# Editing an antibody against a cyanobacterial C1q domain-containing protein

The target is a C1q domain-containing protein from Cyanophyceae, possibly represented here by a single domain. The binder is an antibody Fv. All structures and outcomes below come from computation rather than experiment.

Target sequence: MALYSDLTIPANIDPTPSNNGAITNVTVGTSSQSLIAANPNRQGFSIFNNSNRIVYLGINSSVSATSNYFARIPANGLYEWTLSSIYRGAIFAIANGTNAICQVLETTP

Starting antibody: VH: EVQLVESGGGLVQPGGSLRLSCAASEFTVSNYDMSWVRQAPGKGLEWVSVIYEGGFIHYADSVKGRFTISRDSSKNTLYLQMNSLRAEDTAVYYCARMNSNDEDHYWGQGTLVTVSS VL: DIQMTQPPSPLFASVGDRVTITCRASQSVYNELAWYQQKPGKAPKLLIYKATNLKSGVPSRFSGSGSETEFTLTISSLQPDDFATYYCQQLWDEPYTFGQGTKVEIK

Structure prediction before any mutation:
């Protein structure tokens, strides 16, 4: 313990700022569809489910209510990617009813 | 041409069961949102149930727990299993392909279900 | 549930009249409204989808207007073939409720 206590240098590595963002509205229906296109510059995203539906998120067109989803967004729910590495591929969605309006934020440098 | 043909209607006593069928032509039922709509004699239209392309299902409160919508892709047929039937279920039952974003709405001719002692 | 209200039936009209049928939703359905025509013994036929879009093959004398909670079907010059019952249906949220129908009858 004491051997390294004075050698700890504060790791003040701030992530690259997300100086740009885009907000889009996507109406999600009952068939799988693209929600966010793949973007190699993505630094973050969030999805607000502005509907009374459940919205299921996947990484390809195989997303369904029973499989291939990584998240379920309840009515008026918010999804934010929380893993340390941002996923930069496409996001697909399907809802359990029509007219699931999703508000999508995507950030870039 | 797209056609929907309902069958399986008839006379049944209260508490009884019936299964309605809707045979589709010129399209695959599992690729579209499919609905049942009913109309009591001399009355207006009442939505009953939907099965979406993605497989999600919804029912009207008046039939929830008693009716089951399903589909069979191999027979290209939509079904409505009706259990614990009541006099108020007496109606012509229509099979329909409908979606709010699309002008291609199709309805069958209807099949009459009569629930009476 | 979203309740759809149409005016009381019947609505009496003569050939050549401009006929308007209103439909009120108990809450916003945005533009997710369809209009149907039904004749006795027949299934309903779609006239208007998305509140304002005329289905292909439907005569241009039919038109739809409105949004949110107030909708109108208009027949600009009533023809003999137009005596029928007209239903609105909201397609915003389950149950996909219909109005009670408005029967257009000869005056």
């Amino acid at each position: 313990m004491a051997l390294y206590s004075d050698l700890t240098i504060p790791a003040n590595i701030d992530p690259t700022p997300s100086n740009n963002g885009a907000i889009t509205n996507v109406t999600v229906g009952t068939s799988s569809q693209s929600l966010i296109a793949a973007n190699p510059n993505r630094q973050g995203f969030s999805i607000f489910n502005n509907s009374n539906r459940i919205v299921y998120l996947g990484i390809n067109s195989s997303v369904s209510a029973t499989s291939n989803y990584f998240a379920r967004i309840p009515a008026n729910g918010l999804y934010e990617w929380t893993l340390s590495s941002i996923y930069r591929g496409a996001i697909f969605a399907i809802a359990n009813g029509t007219n699931a309006i999703c508000q999508v934020l995507e950030t870039t440098p | 041409e797209v056609q929907l043909v309902e069958s399986g209607g008839g006379l049944v006593q209260p508490g009884g069961s019936l299964r309605l069928s809707c045979a589709a032509s010129e399209f695959t039922v599992s690729n579209y949102d499919m609905s049942w709509v009913r109309q009591a004699p001399g009355k207006g239209l009442e939505w009953v149930s939907v099965i979406y392309e993605g497989g999600f299902i919804h029912y009207a409160d008046s039939v929830k727990g008693r009716f089951t919508i399903s589909r069979d892709s191999s027979k290209n047929t939509l079904y409505l299993q009706m259990n614990s039937l009541r006099a108020e279920d007496t109606a012509v039952y229509y099979c329909a392909r409908m979606n709010s974003n699309d002008e291609d709405h199709y309805w069958g001719q209807g099949t009459l279900v009569t629930v009476s002692s | 549930d979203i309740q759809m209200t149409q005016p009381p039936s019947p609505l009496f009209a003569s050939v050549g009249d401009r006929v308007t049928i209103t439909c009120r939703a108990s809450q916003s359905v945005y533009n997710e409204l369809a209009w149907y025509q039904q004749k006795p013994g027949k299934a309903p036929k779609l006239l208007i989808y998305k509140a304002t879009n005329l289905k292909s093959g439907v005569p241009s004398r039919f038109s739809g207007s409105g949004s949110e909670t107030e909708f109108t079907l208009t027949i600009s010059s009533l023809q003999p073939d137009d005596f029928a019952t007209y239903y609105c249906q909201q397609l915003w949220d389950e149950p996909y409720t219909f109005g009670q129908g408005t029967k257009v009858e000869i005056k």

The site combines strand residues, including Tyr56, Ile94 and Ala95, with loops carrying Thr30, Ser31, Arg53, Ala65 and Asn96 through Asn99. Target residues have no prefix, while H: and L: mark the antibody's heavy and light chains, each numbered sequentially. Every variant is built from and compared with the parent, the best design so far.

## Serine in place of H:Gly54, tyrosine in place of H:Phe56

Think of these CDR-H2 edits as a downgrade to predicted binding. In the parent, H:Gly54 makes a backbone hydrogen bond with Thr30, and H:Phe56 rests against Tyr56, Ala65, Ile94, Ala95 and Asn96. The added hydroxyls may fit poorly on this largely nonpolar patch, but the variant cannot be placed reliably, so its contacts are unknown.

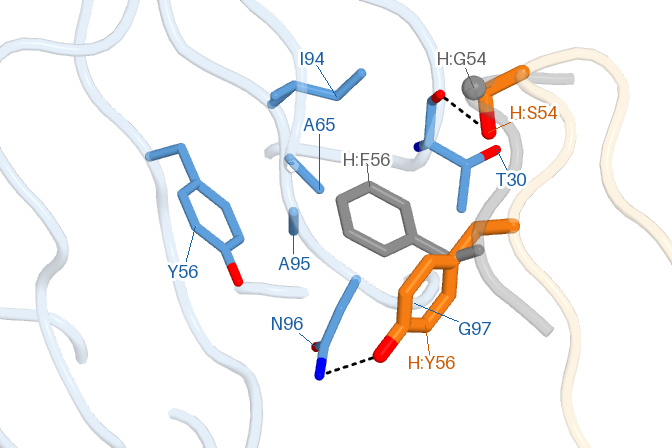
H:Ser54 and H:Tyr56 near Thr30, Tyr56 and Ile94, with old side chains gray, new ones orange and target residues blue. Each close-up shows one of several predicted models, with close polar atoms joined by dashes; some don't hold up in repeat predictions, and the text doesn't count them.

## Glycine in place of H:Asp33, aspartate in place of H:Phe56, threonine in place of L:Glu94

With these edits, the binder is predicted to hold the target less firmly. The parent's H:Asp33, in CDR-H1, hydrogen-bonds to Thr30, and L:Glu94, in CDR-L3, forms a salt bridge with Arg53. Neither replacement can do the same, and aspartate brings charge to the nonpolar patch. Any of these could explain the uncertain pose.

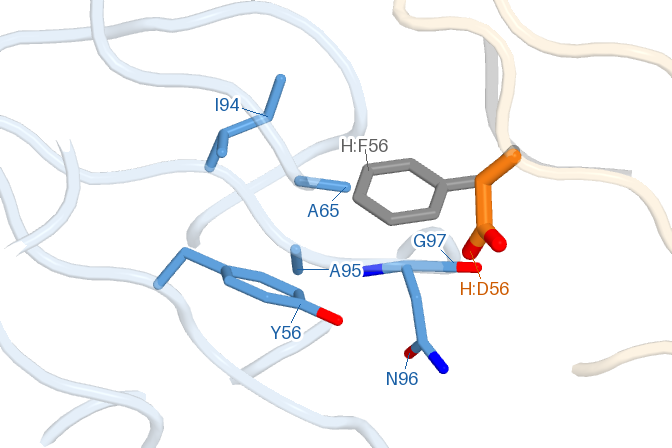
H:Asp56 near Tyr56, Ala65 and Ile94, with the variant overlaid on the parent's pose.

## Arginine in place of H:Tyr52, valine in place of L:Glu32

This variant's predicted affinity sinks far below the parent's. H:Tyr52, in CDR-H2, lies against Thr30, Gly97 and Thr98, while L:Glu32, in CDR-L1, meets Asn99. No dependable pose emerges; a flexible, charged arginine may be a poor substitute for a flat ring.

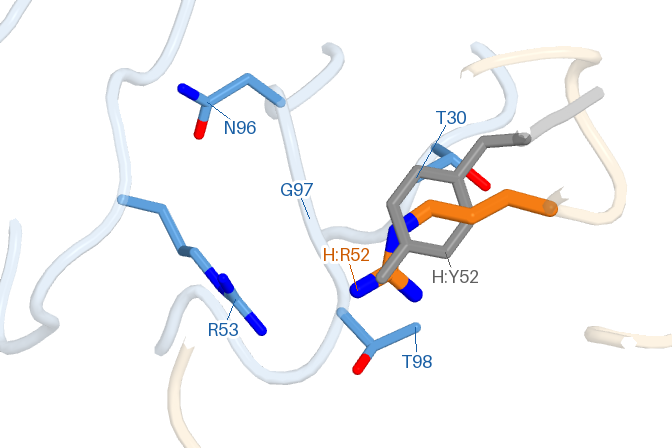
H:Arg52 with Thr30, Gly97 and Thr98.

## Aspartate in place of both H:Tyr52 and H:Glu53

The computed verdict is strongly detrimental. Aspartate cannot cover the surface that tyrosine does, and shortening H:Glu53 may put its hydrogen-bond partner, Ser31, out of reach. Both explanations are inferences, since the variant's placement is uncertain.

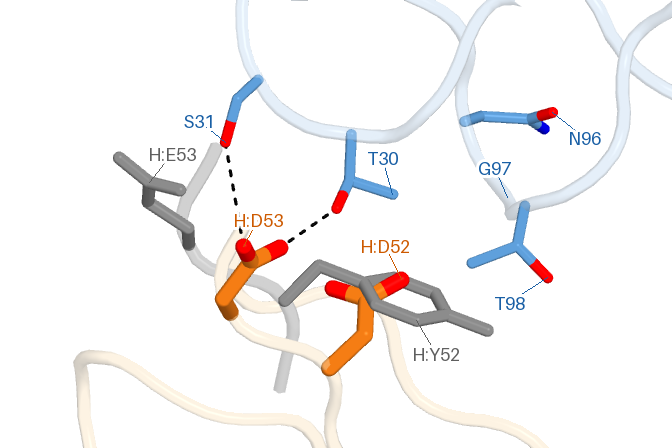
H:Asp52 and H:Asp53 with Thr30, Ser31 and Thr98.

## Aspartate in place of L:Glu32, glutamate in place of L:Leu91, glutamine in place of L:Glu94

In this variant, the modelled bond with the target is weaker than in the parent. L:Leu91, in CDR-L3, reaches Asn99 through its backbone, which glutamate could also do, but the new charge may be costly to bury. Glutamine cannot form the Arg53 salt bridge, and L:Asp32 has less reach toward Asn99. No trustworthy pose separates these possibilities.

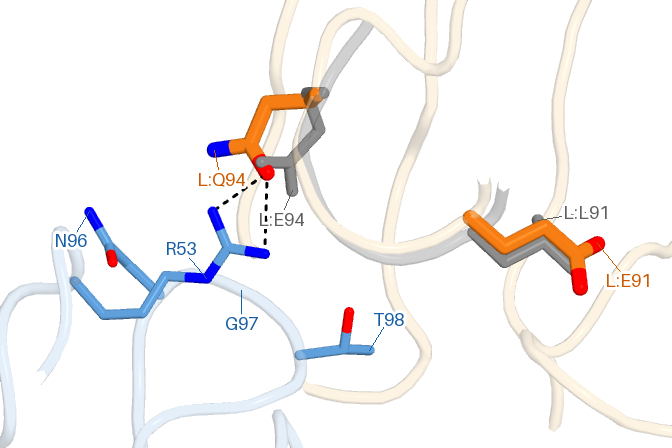
L:Glu91 and L:Gln94 with Arg53 and Thr98.

## Tyrosine in place of H:Phe56, leucine in place of L:Tyr96

Think of this pair as a large downgrade to predicted binding. Leucine lacks the hydroxyl with which L:Tyr96, in CDR-L3, bonds to Thr98. The pose is unresolved, and although H:Tyr56 appears in a second unfavorable variant, it is again accompanied by another edit.

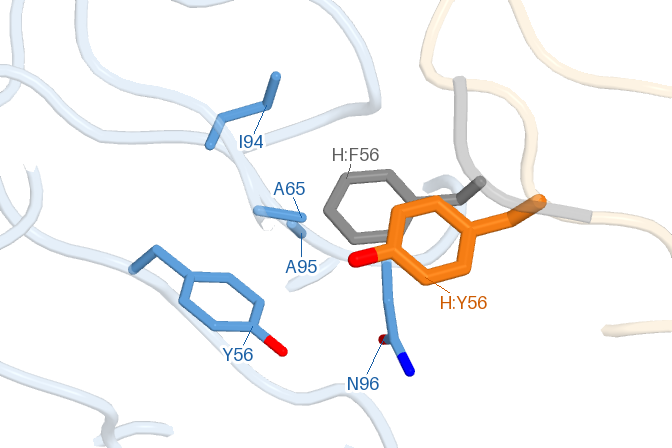
H:Tyr56 with Tyr56, Ala65 and Ile94.

## Alanine in place of H:Gly54, asparagine in place of L:Asp93

With these edits, the binder is predicted to hold the target more firmly. H:Ala54 gives up the backbone bond to Thr30 and only grazes Thr30 and Ile94. In CDR-L3, L:Asp93 had a hydrogen bond to Asn52 and a salt bridge with Arg53; asparagine, whose amide can donate hydrogen bonds, instead engages the Thr98 backbone.

Neighboring L:Trp92 gains a backbone bond to Thr98 and contact with Ile101. Meanwhile, H:Tyr52 loses Gly97, H:Glu53 loses its bond to Ser31, and L:Leu91 loses its bond to Asn99. A closer fit around Thr98 plausibly outweighs these losses. This variant becomes the parent.

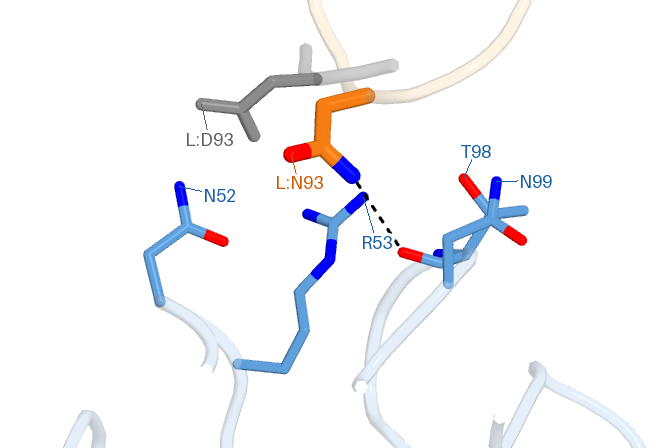
L:Asn93 with Asn52, Arg53 and Thr98.

## Leucine in place of H:Asp102, phenylalanine in place of L:Leu91, alanine in place of L:Tyr96

This variant's predicted affinity rises above the parent's. Position H:102, in CDR-H3, has no lasting target contact before or after, and L:Phe91 only brushes Thr98 and Asn99, as leucine did. L:Ala96 drops the hydrogen bond to Thr98, so that bond appears dispensable here. The contacts do not explain the gain. All three edits carry forward.

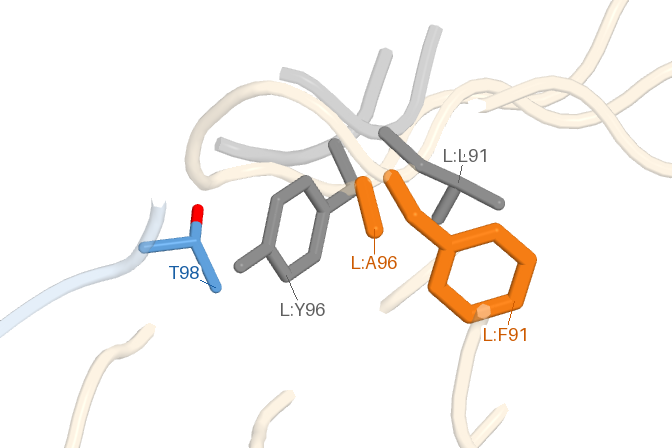
L:Phe91 and L:Ala96 with Thr98.

## Alanine in place of H:Phe56, tyrosine in place of L:Trp92

The computed verdict is strongly detrimental. In the parent, H:Phe56 now touches Thr30, Ala65 and Ile94 through Asn96, while L:Trp92 lies against Asn99 and Ile101. Both replacements offer less nonpolar surface, which may be why the variant finds no convincing pose.

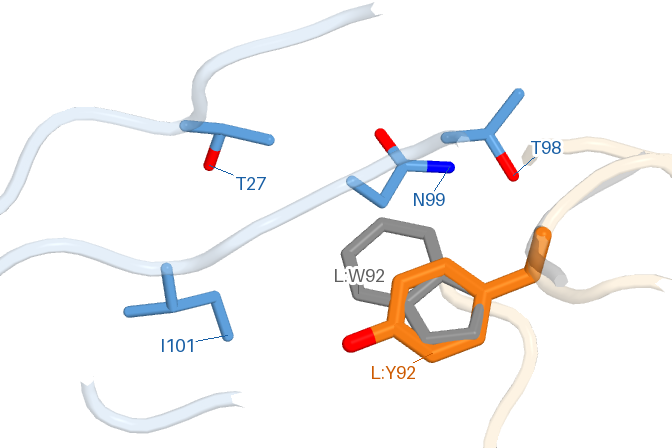
L:Tyr92 near Thr98, Asn99 and Ile101, with the variant overlaid on the parent's pose.

## Glutamine in place of both H:Phe56 and L:Phe91

Here the modelled bond with the target is far weaker than in the parent, and the pose is uncertain. Each edit trades a nonpolar ring for a polar amide. H:Phe56 has much more target contact to lose, but L:Phe91 might support the antibody's own loops.

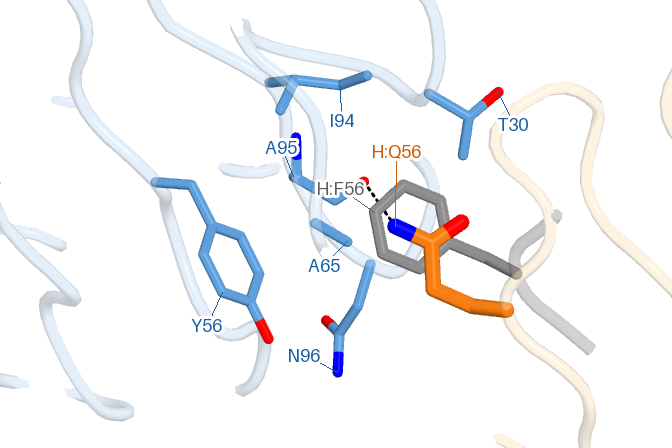
H:Gln56 with Thr30, Ala65 and Ile94.

## Lysine in place of H:Asn101, alanine in place of L:Tyr30

Think of these edits as an upgrade to predicted binding. Neither residue at H:101, in CDR-H3, steadily contacts the target, and alanine in CDR-L1 removes L:Tyr30's glancing contact with Ile101. Nearby, L:Glu32 gains a hydrogen bond to Asn99, so the benefit may be indirect. Both edits join the parent.

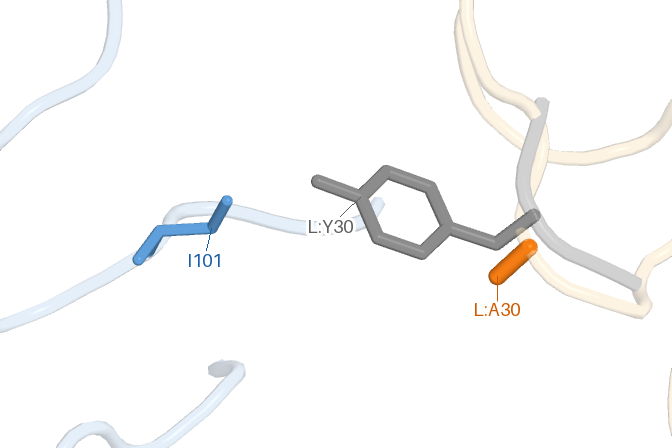
L:Ala30 with Ile101.

## Serine in place of H:Phe56, leucine in place of L:Trp92

With these edits, the binder is predicted to hold the target much less firmly. Serine is too small to span the patch around Ile94. Leucine stays nonpolar but lacks the broad ring that meets Asn99 and Ile101. Lost packing is a plausible cause, though no reliable pose confirms it.

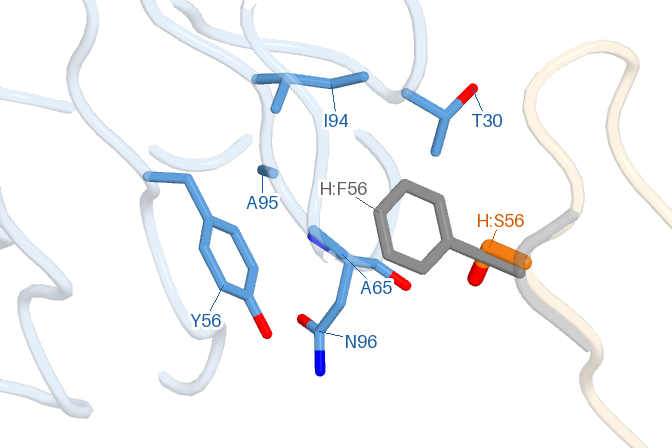
H:Ser56 near Thr30, Ala65 and Ile94, with the variant overlaid on the parent's pose.

## Histidine in place of H:Tyr52, threonine in place of L:Trp92

This variant's predicted affinity sinks far below the parent's, and its placement is doubtful. Histidine offers Thr30 and Thr98 a smaller, more polar ring. Threonine could in principle keep L:Trp92's backbone bonds to Thr98 and Asn99, but the large side chain may help position that backbone.

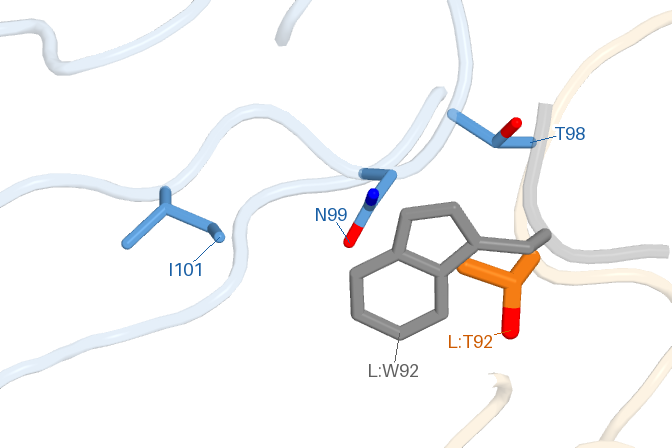
L:Thr92 with Thr98, Asn99 and Ile101.

## Glutamine in place of H:Tyr52, tryptophan in place of H:Phe56

The computed verdict is strongly detrimental, with no settled pose. Glutamine removes the ring beside Thr30 and Thr98, while tryptophan enlarges the one beside Ile94. Lost contact, crowding or both could be responsible.

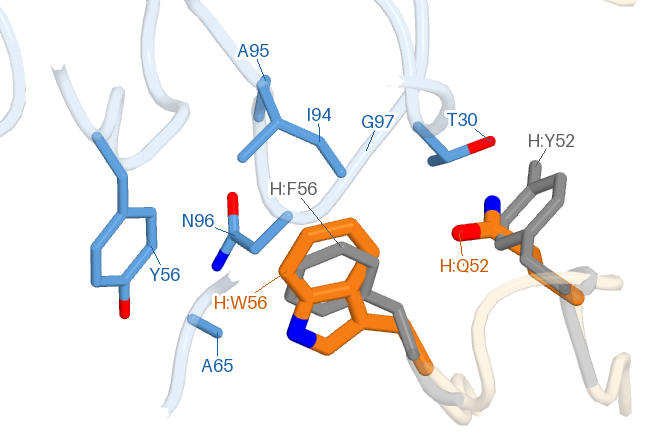
H:Gln52 and H:Trp56 with Thr30, Ala65 and Ile94.

## Asparagine in place of L:Phe91, leucine in place of L:Glu94

In this variant, the modelled bond with the target is far weaker than in the parent. L:Glu94 now combines its Arg53 salt bridge with hydrogen bonds to the side chain and backbone of Thr98, chemistry that leucine's side chain cannot supply. The pose is unreliable, and the polar residue at L:91 may share responsibility.

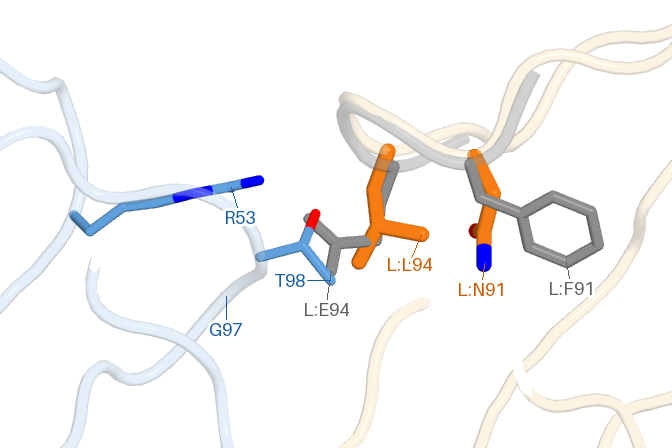
L:Asn91 and L:Leu94 near Arg53 and Thr98, with the variant overlaid on the parent's pose.

## What the predictions favor at this site

The best design carries H:Ala54, H:Lys101, H:Leu102, L:Ala30, L:Phe91, L:Asn93 and L:Ala96. It has a confidently modelled interface and is predicted to bind far better than the starting antibody.

Final antibody: VH: EVQLVESGGGLVQPGGSLRLSCAASEFTVSNYDMSWVRQAPGKGLEWVSVIYEAGFIHYADSVKGRFTISRDSSKNTLYLQMNSLRAEDTAVYYCARMNSKLEDHYWGQGTLVTVSS VL: DIQMTQPPSPLFASVGDRVTITCRASQSVANELAWYQQKPGKAPKLLIYKATNLKSGVPSRFSGSGSETEFTLTISSLQPDDFATYYCQQFWNEPATFGQGTKVEIK

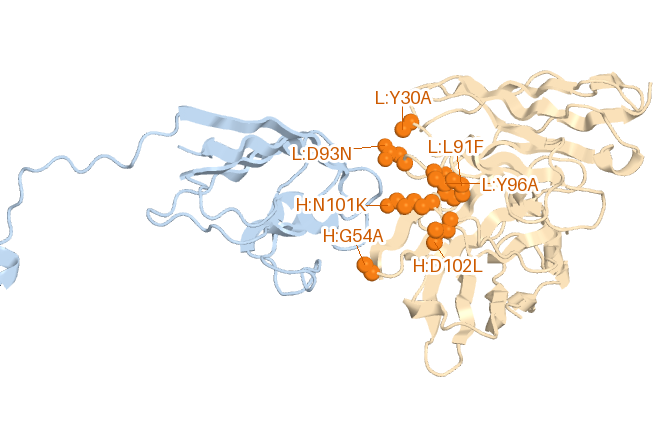
The final complex, with the target pale blue, the binder pale orange and side chains that differ from the start as orange spheres.

The predictions favor aromatic packing around the target's Ile94 to Ile101 stretch: phenylalanine at H:56 against Ala65, Ile94 and their neighbors, tyrosine at H:52 against Thr30 and Thr98, and tryptophan at L:92 against Asn99 and Ile101. Every variant replacing one of these rings fares worse, even when the replacement is another aromatic.

The target's loops call for polar partners: H:His58 for the Asn96 backbone, L:Glu32 for Asn99, L:Asn93 for Thr98, and L:Glu94 for both Thr98 and Arg53. The L:Trp92 backbone adds bonds to Thr98 and Asn99.

The predictions argue against exchanging those rings, removing the charge at L:94 or putting a polar side chain at L:91, while leaving room for change at H:54, H:101, H:102, L:30 and L:96. Because every variant combines edits, these preferences are inferred from patterns, and none is established for a single position.